Engineer: The target is the lysozyme inhibitor LprI N-terminal domain-containing protein from Kingella denitrificans: MKKYFISMMLLPALAMADGGELARCEQTFRDNMDIMAFPMYCTQNPTTPAQDAALQRHLEALNRCEAFAKRLPQTQYNQMMARLDAYVKPAALKVRALSDRPQEFQQYCTEQLGKAARLLQKY

The starting binder is a nanobody: QVQLQESGGGLVQAGGSLRLSCAASGSISSNYGMTWYRQAPGKQREWVATMTPFGSTYYASSVEGRFTLSRDNAKNTVYLQMNSLKPEDTAVYYCNLLRGYRSYWGQGTQVTVSS

Predicted starting complex, target first:
């Protein structure tokens, strides 16, 4: 009778677990950039009572992801930061292009408030 | 809770330089953005410059090449170096800190550029 020993678990499981949490946390940081982009450029706080619970859950997810990011190997951390910076670049360039066009700037701000409200619904 | 204090404003002749500081106190994570605005008398507040949470900087076209952002994370302070100042740079300058979903504002610092 043959006995099969399957030793298939590698210590890379901890590094691979980072891969799944890395993707979730990168998305959480992207969501925060889209939510923050409105307050950062538009000086309006999109918080309403209807959004308070969703905002609190988003902040809790963000806090967990900040703690996770501190534990990343430096190379993975730097690569994630570079991807996040590239993600926000189009919005930053648009704000720069609108910086002397008050009506278009206000329209951009209205659109960003709507985007932030939609993103908070997933929390 | 976070408090912001702008400083470094004053009176300077055209062509001169000033360095504004925005110091944050209280508990801050390292992952936040900082933005400078200005408001001249009788004008709408305008965006001046932003440092993203990731360290990239962006400037309004009216100040690009003359103004430079920098950060000292150990002091929780962002600086706005303003060179080649012009009378049209005269305004109250405000810093704004975005942390999570919350926006924090300082009270402003006056910059006056004489010809």
């Amino acid at each position: 009778m043959k006995k099969y020993f399957i030793s298939m678990m590698l210590l890379p499981a901890l590094a691979m677990a980072d891969g799944g949490e890395l993707a979730r946390c990168e998305q959480t940081f992207r969501d925060n950039m889209d939510i923050m982009a409105f307050p950062m450029y538009c000086t309006q706080n999109p918080t309403t009572p209807a959004q308070d619970a969703a905002l609190q859950r988003h902040l809790e997810a963000l806090n967990r992801c900040e703690a996770f990011a501190k534990r990343l190997p430096q190379t993975q951390y730097n690569q994630m930061m570079a991807r996040l910076d590239a993600y926000v670049k189009p919005a930053a360039l648009k704000v720069r292009a609108l910086s002397d066009r008050p009506q278009e700037f206000q329209q951009y701000c209205t659109e960003q408030l709507g985007k932030a409200a939609r993103l908070l619904q997933k929390y | 809770q976070v408090q912001l204090q702008e400083s470094g404003g004053g009176l300077v002749q055209a062509g001169g330089s000033l360095r504004l500081s925005c110091a944050a106190s209280g508990s801050i994570s390292s992952n936040y953005g900082m933005t400078w605005y200005r408001q001249a008398p009788g004008k709408q507040r305008e965006w001046v410059a932003t440092m993203t949470p990731f360290g990239s900087t962006y400037y309004a076209s009216s100040v690009e090449g003359r103004f430079t952002l920098s950060r000292d994370n150990a002091k929780n302070t962002v600086y706005l170096q303003m060179n080649s100042l012009k009378p049209e740079d005269t305004a109250v300058y405000y810093c704004n800190l975005l942390r999570g979903y919350r926006s924090y504002w300082g009270q402003g610092t006056q910059v006056t550029v004489s010809s």

Where does it sit?

Analyst: On a largely helical surface. The binder's CDR2 covers target M33, M40 and the stretch from M81 to L93, CDR3 lies around target M36 and P39, and the framework reaches target Y41, T43 and R96. Numbering is sequential along each chain, not an antibody scheme. All structures and binding effects here are computed, not measured.

Engineer: What does S56G+Y58R do to the binder's CDR2?

Analyst: Computed binding goes down. S56 hydrogen-bonds to target D85 and Y58 rests on target A92 and L93. Glycine has no hydroxyl and arginine brings charge to a nonpolar patch, but the variant has no reliable pose to check.

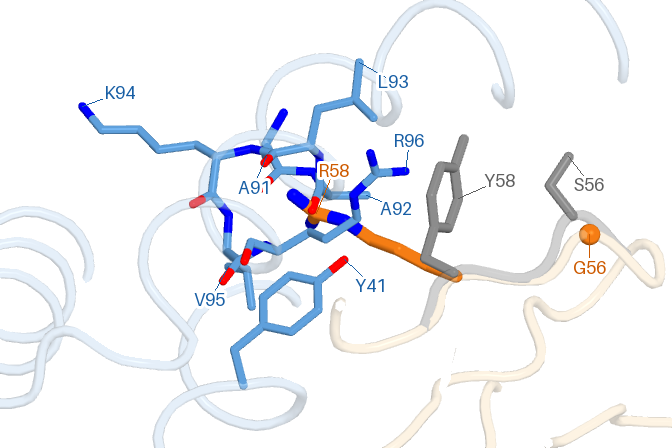
S56G+Y58R laid onto the earlier pose near target A92 and L93, with old side chains gray, new ones orange and target residues blue. Here and below, any dashes link polar atoms that lie close in one sampled model; the description keeps to bonds found in a majority of the models.

Engineer: And S29R+T50S+S56G?

Analyst: It is predicted to bind much more weakly, with no dependable placement. In CDR1, S29 only grazes target E66. The other mutations remove the bond to target D85 and trim T50, which sits against target M40, so lost contacts may contribute.

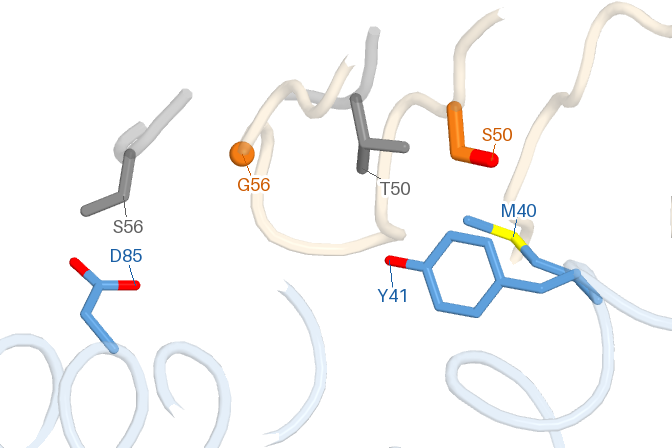
T50S and S56G with target M40, Y41 and D85.

Engineer: What about S56R+L98Y?

Analyst: Computed binding drops sharply, and the pose is uncertain. L98 in CDR3 nestles against target M36, P39 and M40, where tyrosine may be too bulky. Arginine could in principle pair with target D85, but is far longer than the serine it replaces.

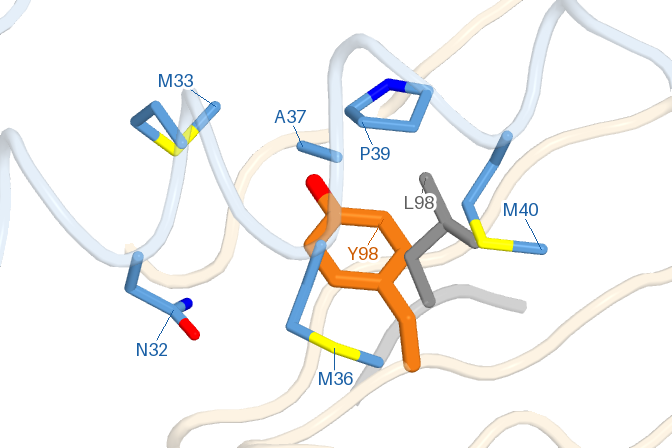
L98Y with target M36, P39 and M40.

Engineer: T50D by itself?

Analyst: Predicted binding is much weaker. No trustworthy pose emerges, but a carboxylate against target M40 would probably shed water without gaining a charged partner.

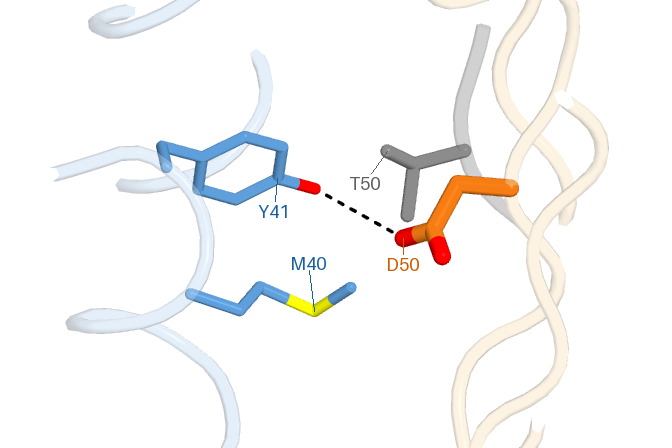
T50D beside target M40 and Y41.

Engineer: How does T50N+Y58V+Y101N fare?

Analyst: Computed binding falls, and the docking is unresolved. T50 turns more polar beside target M40, and two rings disappear: Y58 from target A92 and L93, and CDR3's Y101 from target I35, P46 and L55. Lost nonpolar contact is a plausible cause.

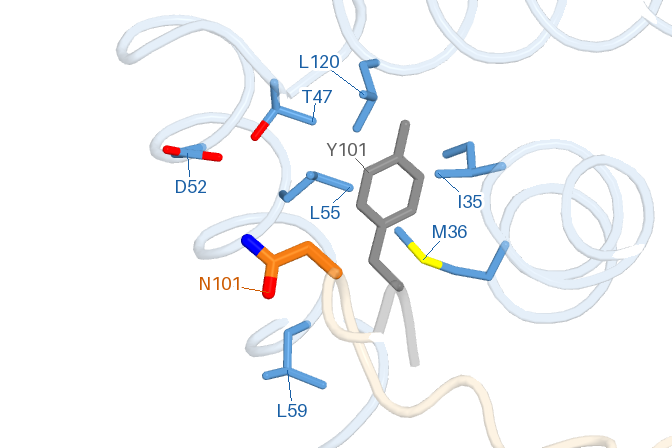
Y101N near target I35, M36 and L55.

Engineer: What happens with G33L+F54R+N96R?

Analyst: This variant is predicted to bind more weakly. The pose shifts, with CDR1's L33 reaching target A37 and M40, and CDR3's R96 hydrogen-bonding to target Q44 and N45. F54 in CDR2 covers target M33, M81, L84, D85 and V88; arginine keeps only M81 and a salt bridge to D85. That may be a poor trade, though no mutation is isolated.

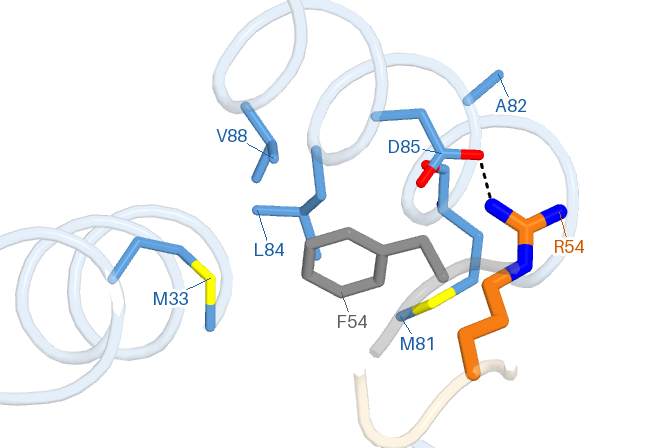
F54R among target M33, M81, L84, D85 and V88.

Engineer: And two methionines, P53M+L98M?

Analyst: Computed binding goes down. In CDR2, M53 touches target M33 as proline does, but M98 keeps only target M36, losing P39 and M40. Binder N31 gains a bond to target E66, while Y58 leaves target L93. Branched leucine seems to fit position 98 better.

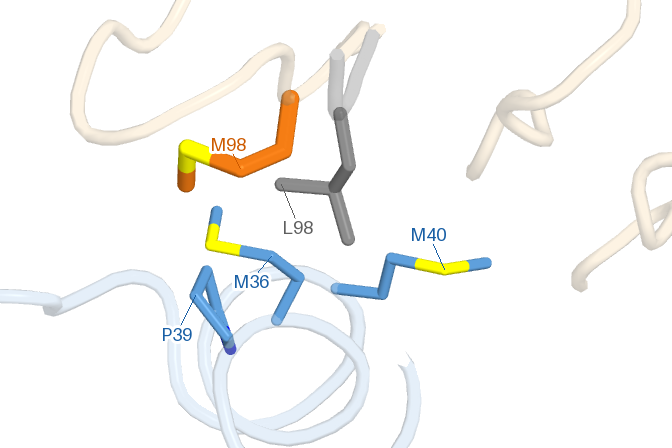
L98M with target M36, P39 and M40.

Engineer: What does F54E+L98M+G100S give?

Analyst: A large loss in computed binding, and no credible pose. Glutamate puts negative charge into F54's mostly hydrophobic patch, next to target D85, which is a likely liability. L98's packing and G100's flexibility in CDR3 may also suffer.

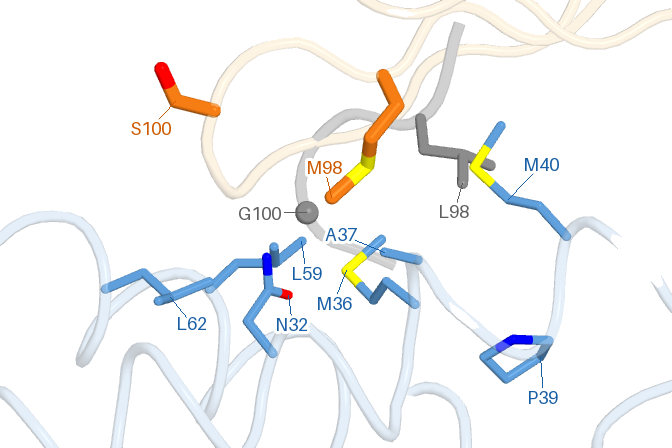
L98M and G100S near target N32, M36, P39 and M40.

Engineer: G100E alone?

Analyst: It is predicted to bind more tightly and becomes the current lead. The contacts don't explain why. Glycine skims target N32, M36, L59 and L62, glutamate skims only M36, and framework Y37 loses its bond to the backbone of target Y41.

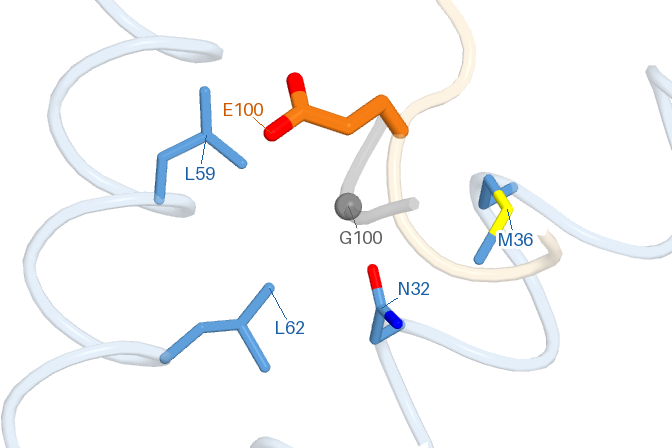
G100E near target N32, M36, L59 and L62.

Engineer: On that lead, what does Y58R do?

Analyst: Computed binding falls steeply, with no settled pose. This isolates position 58: target A92 and L93 appear to suit a flat ring, and nearby target K89 could repel arginine.

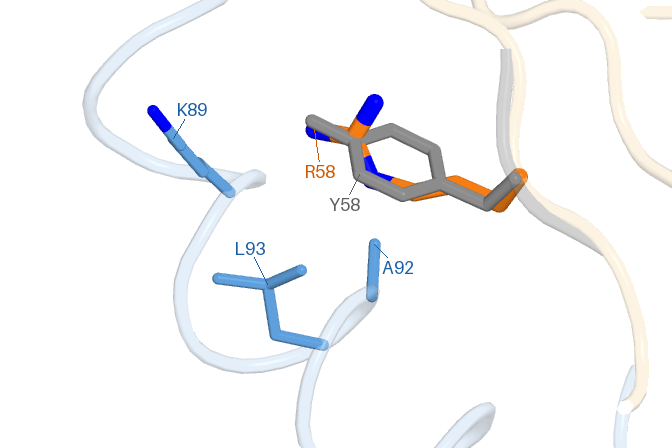
Y58R laid onto the earlier pose, with target K89, A92 and L93.

Engineer: What about N31Y+Y58P+S103R?

Analyst: Predicted binding weakens. CDR3's R103 exchanges serine's bond to target N45 for bonds to the backbone of target P39, C42 and Q44. P58 touches target Y41 and A92, and CDR1's Y31 finds no steady partner. The binder shifts and framework R45 leaves target T43, so the new bonds may come at the expense of fit elsewhere.

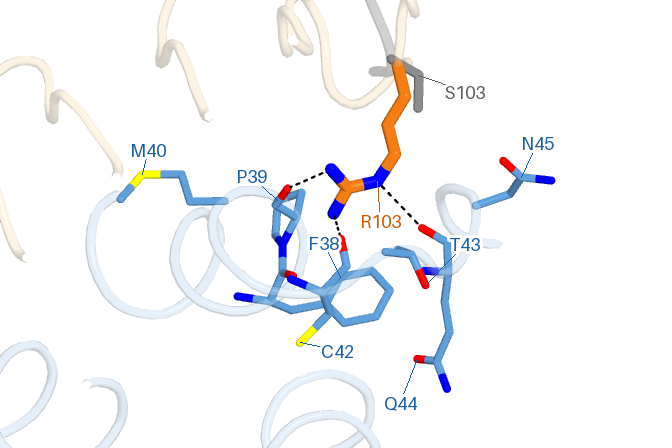
S103R with target P39, C42, T43 and Q44.

Engineer: And T35M+Y101E?

Analyst: Computed binding declines. In CDR1, M35 adds packing on target M40 and Y41, but L98 loses M40. Y101 lies against target M36 and L55 in this lead, whereas glutamate hardly reaches M36, suggesting that the position prefers a hydrophobic ring.

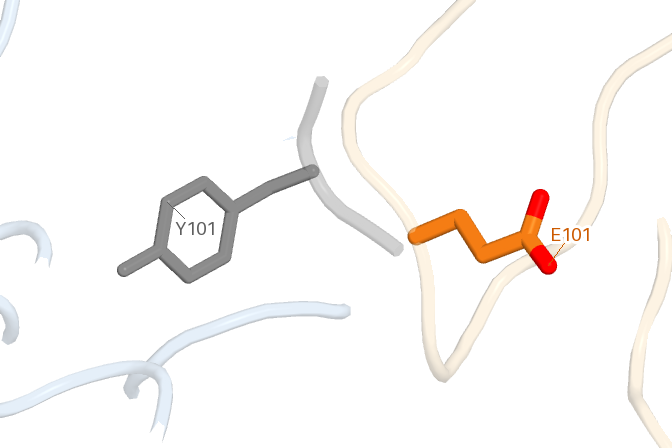
Y101E with the old binder laid onto the new pose, and no target residue close enough to draw.

Engineer: How about T52K+Y58L?

Analyst: The variant is predicted to bind far more weakly and cannot be placed with confidence. CDR2's T52 only brushes target D85 and V88, and lysine may not fit there. Leucine keeps position 58 nonpolar but gives up the ring. Either could be responsible.

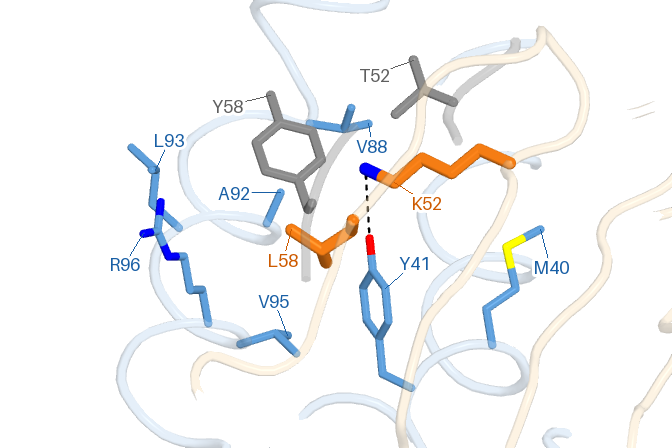
T52K+Y58L near target V88, A92 and L93.

Engineer: What does R99Q do in CDR3?

Analyst: It lowers computed binding. R99 forms a salt bridge with target E66 and a hydrogen bond with target N63, while the shorter, neutral glutamine holds neither. Charge and reach both seem useful here. Binder F54 also loses target V88.

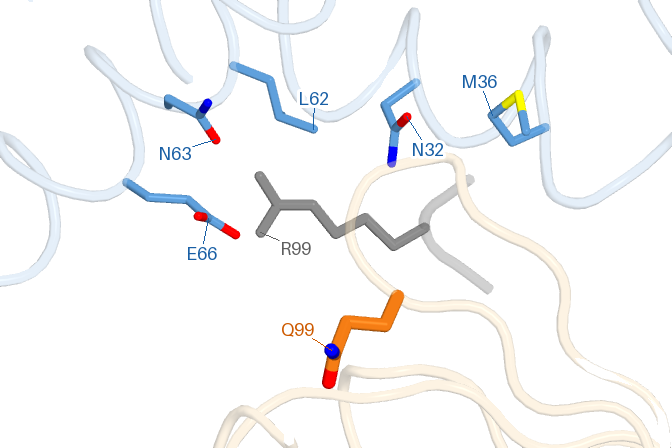
R99Q with target N63 and E66.

Engineer: And Y59S+N96R?

Analyst: Computed binding goes up, making this the current lead, with E100 retained. The contacts offer little explanation: CDR2 position 59 stays at the fringe of target R96, and binder position 96 lies against target M40 before and after.

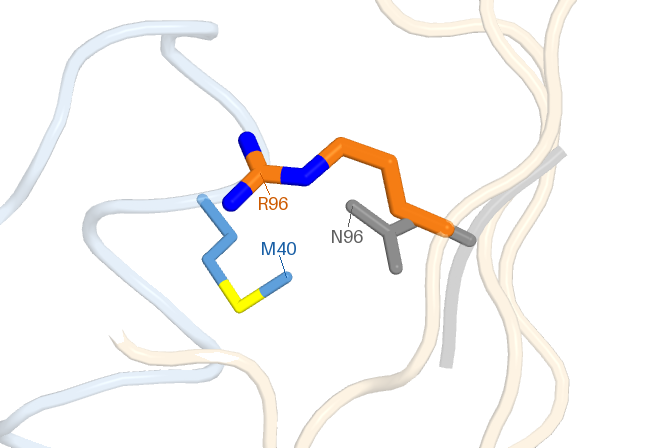
N96R beside target M40.

Engineer: What about restoring glycine with E100G?

Analyst: Predicted binding tightens, and this becomes the current lead. Glutamate barely meets target M40, whereas the glycine backbone hydrogen-bonds to target N32. Binder N31 bonds to target E66, and T52 and P53 gain target M33 and M36, although F54 and Y58 lose some packing. Since the opposite swap helps before Y59S+N96R, the preference apparently depends on the surrounding sequence.

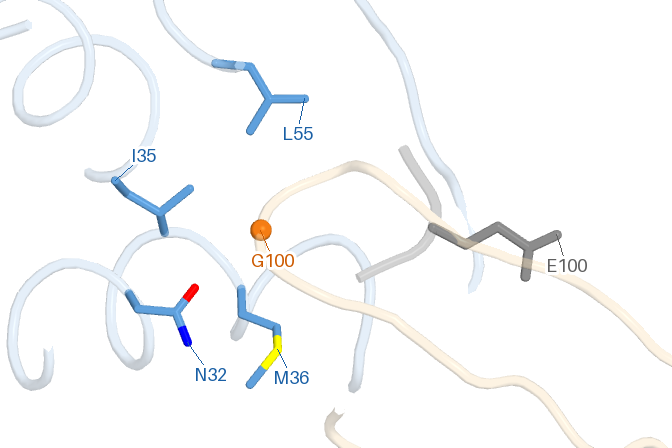
E100G with the old binder laid onto the new pose, near target N32, I35 and M36.

Engineer: How does R96Y+L98R do?

Analyst: Computed binding plunges, leaving no reliable pose. In the current lead, binder R96 rests on target P39 and bonds to its backbone. Tyrosine probably cannot reproduce that, and R98 would put charge against target M36, P39 and M40.

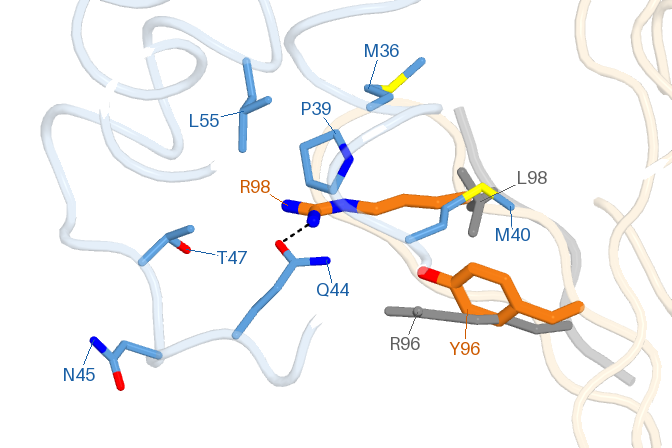
R96Y+L98R near target M36, P39 and M40.

Engineer: And S59A+Y101F+R102H?

Analyst: This is predicted to bind more tightly, so it takes over as the current lead. Y101 contacts target I35, P39, L55 and A116; phenylalanine leaves L55 but adds F38, P46, T48, P49 and L113. Dropping the hydroxyl may let the ring settle deeper, though the mutations aren't separated. CDR3's H102 gives up arginine's contacts with target Q56 and L59, and A59 stays peripheral.

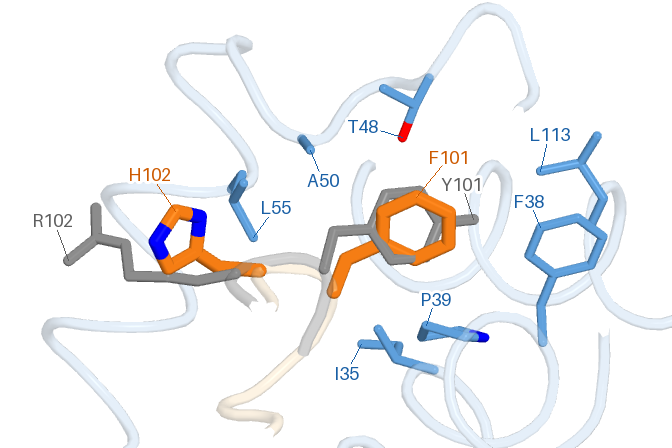
Y101F and R102H near target I35, F38, P39 and L113.

Engineer: What does R96N do to that lead?

Analyst: Computed binding goes down a long way. Asparagine loses the bond and packing at target P39 and only grazes M40. The pose shifts, and binder T35 and Y37 lose bonds to the backbone of target M40 and P39, respectively. Arginine appears to anchor this arrangement, which suggests it contributes to the gain from Y59S+N96R.

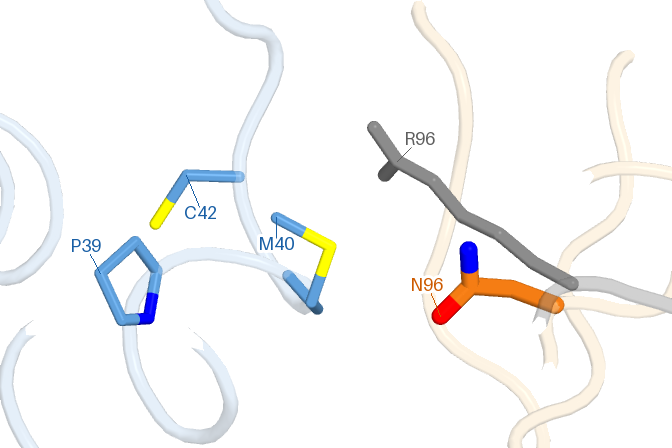
R96N with target P39, M40 and C42.

Engineer: Which design comes out best overall?

Analyst: The current lead, which carries Y59A+N96R+Y101F+R102H relative to the start. It is predicted to bind far more tightly, with a confidently modelled interface: QVQLQESGGGLVQAGGSLRLSCAASGSISSNYGMTWYRQAPGKQREWVATMTPFGSTYAASSVEGRFTLSRDNAKNTVYLQMNSLKPEDTAVYYCRLLRGFHSYWGQGTQVTVSS

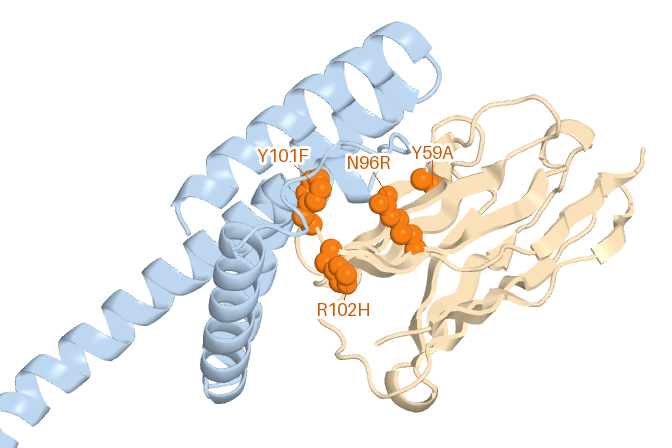
The final complex, target pale blue and binder pale orange, with side chains that differ from the start as orange spheres.

Engineer: So what does this target want from a binder?

Analyst: The predictions favor hydrophobic packing held in place by specific polar bonds. Binder F54 covers target F29, M33, M81 and L84, L98 fits target M36, P39 and M40, and F101 fills the patch around target I35, F38 and L113. Y58 lays its ring on target K89 and A92, framework W47 meets target Y41, V95 and F105, and small, neutral T50 suits target M40.

For polar contacts, they favor arginine at binder position 96, joining T35 and Y37 in bonding to the target backbone from P39 to C42, and arginine at 99 for target N63 and E66. Binder S56 pairs with target D85, and E64 with target R96. They disfavor aspartate at 50, arginine at 58 and shorter, neutral replacements at 96 or 99. Charge at 54, 98 or 101 also looks risky, though that evidence comes only from combined mutations. Position 100 needs judging in context.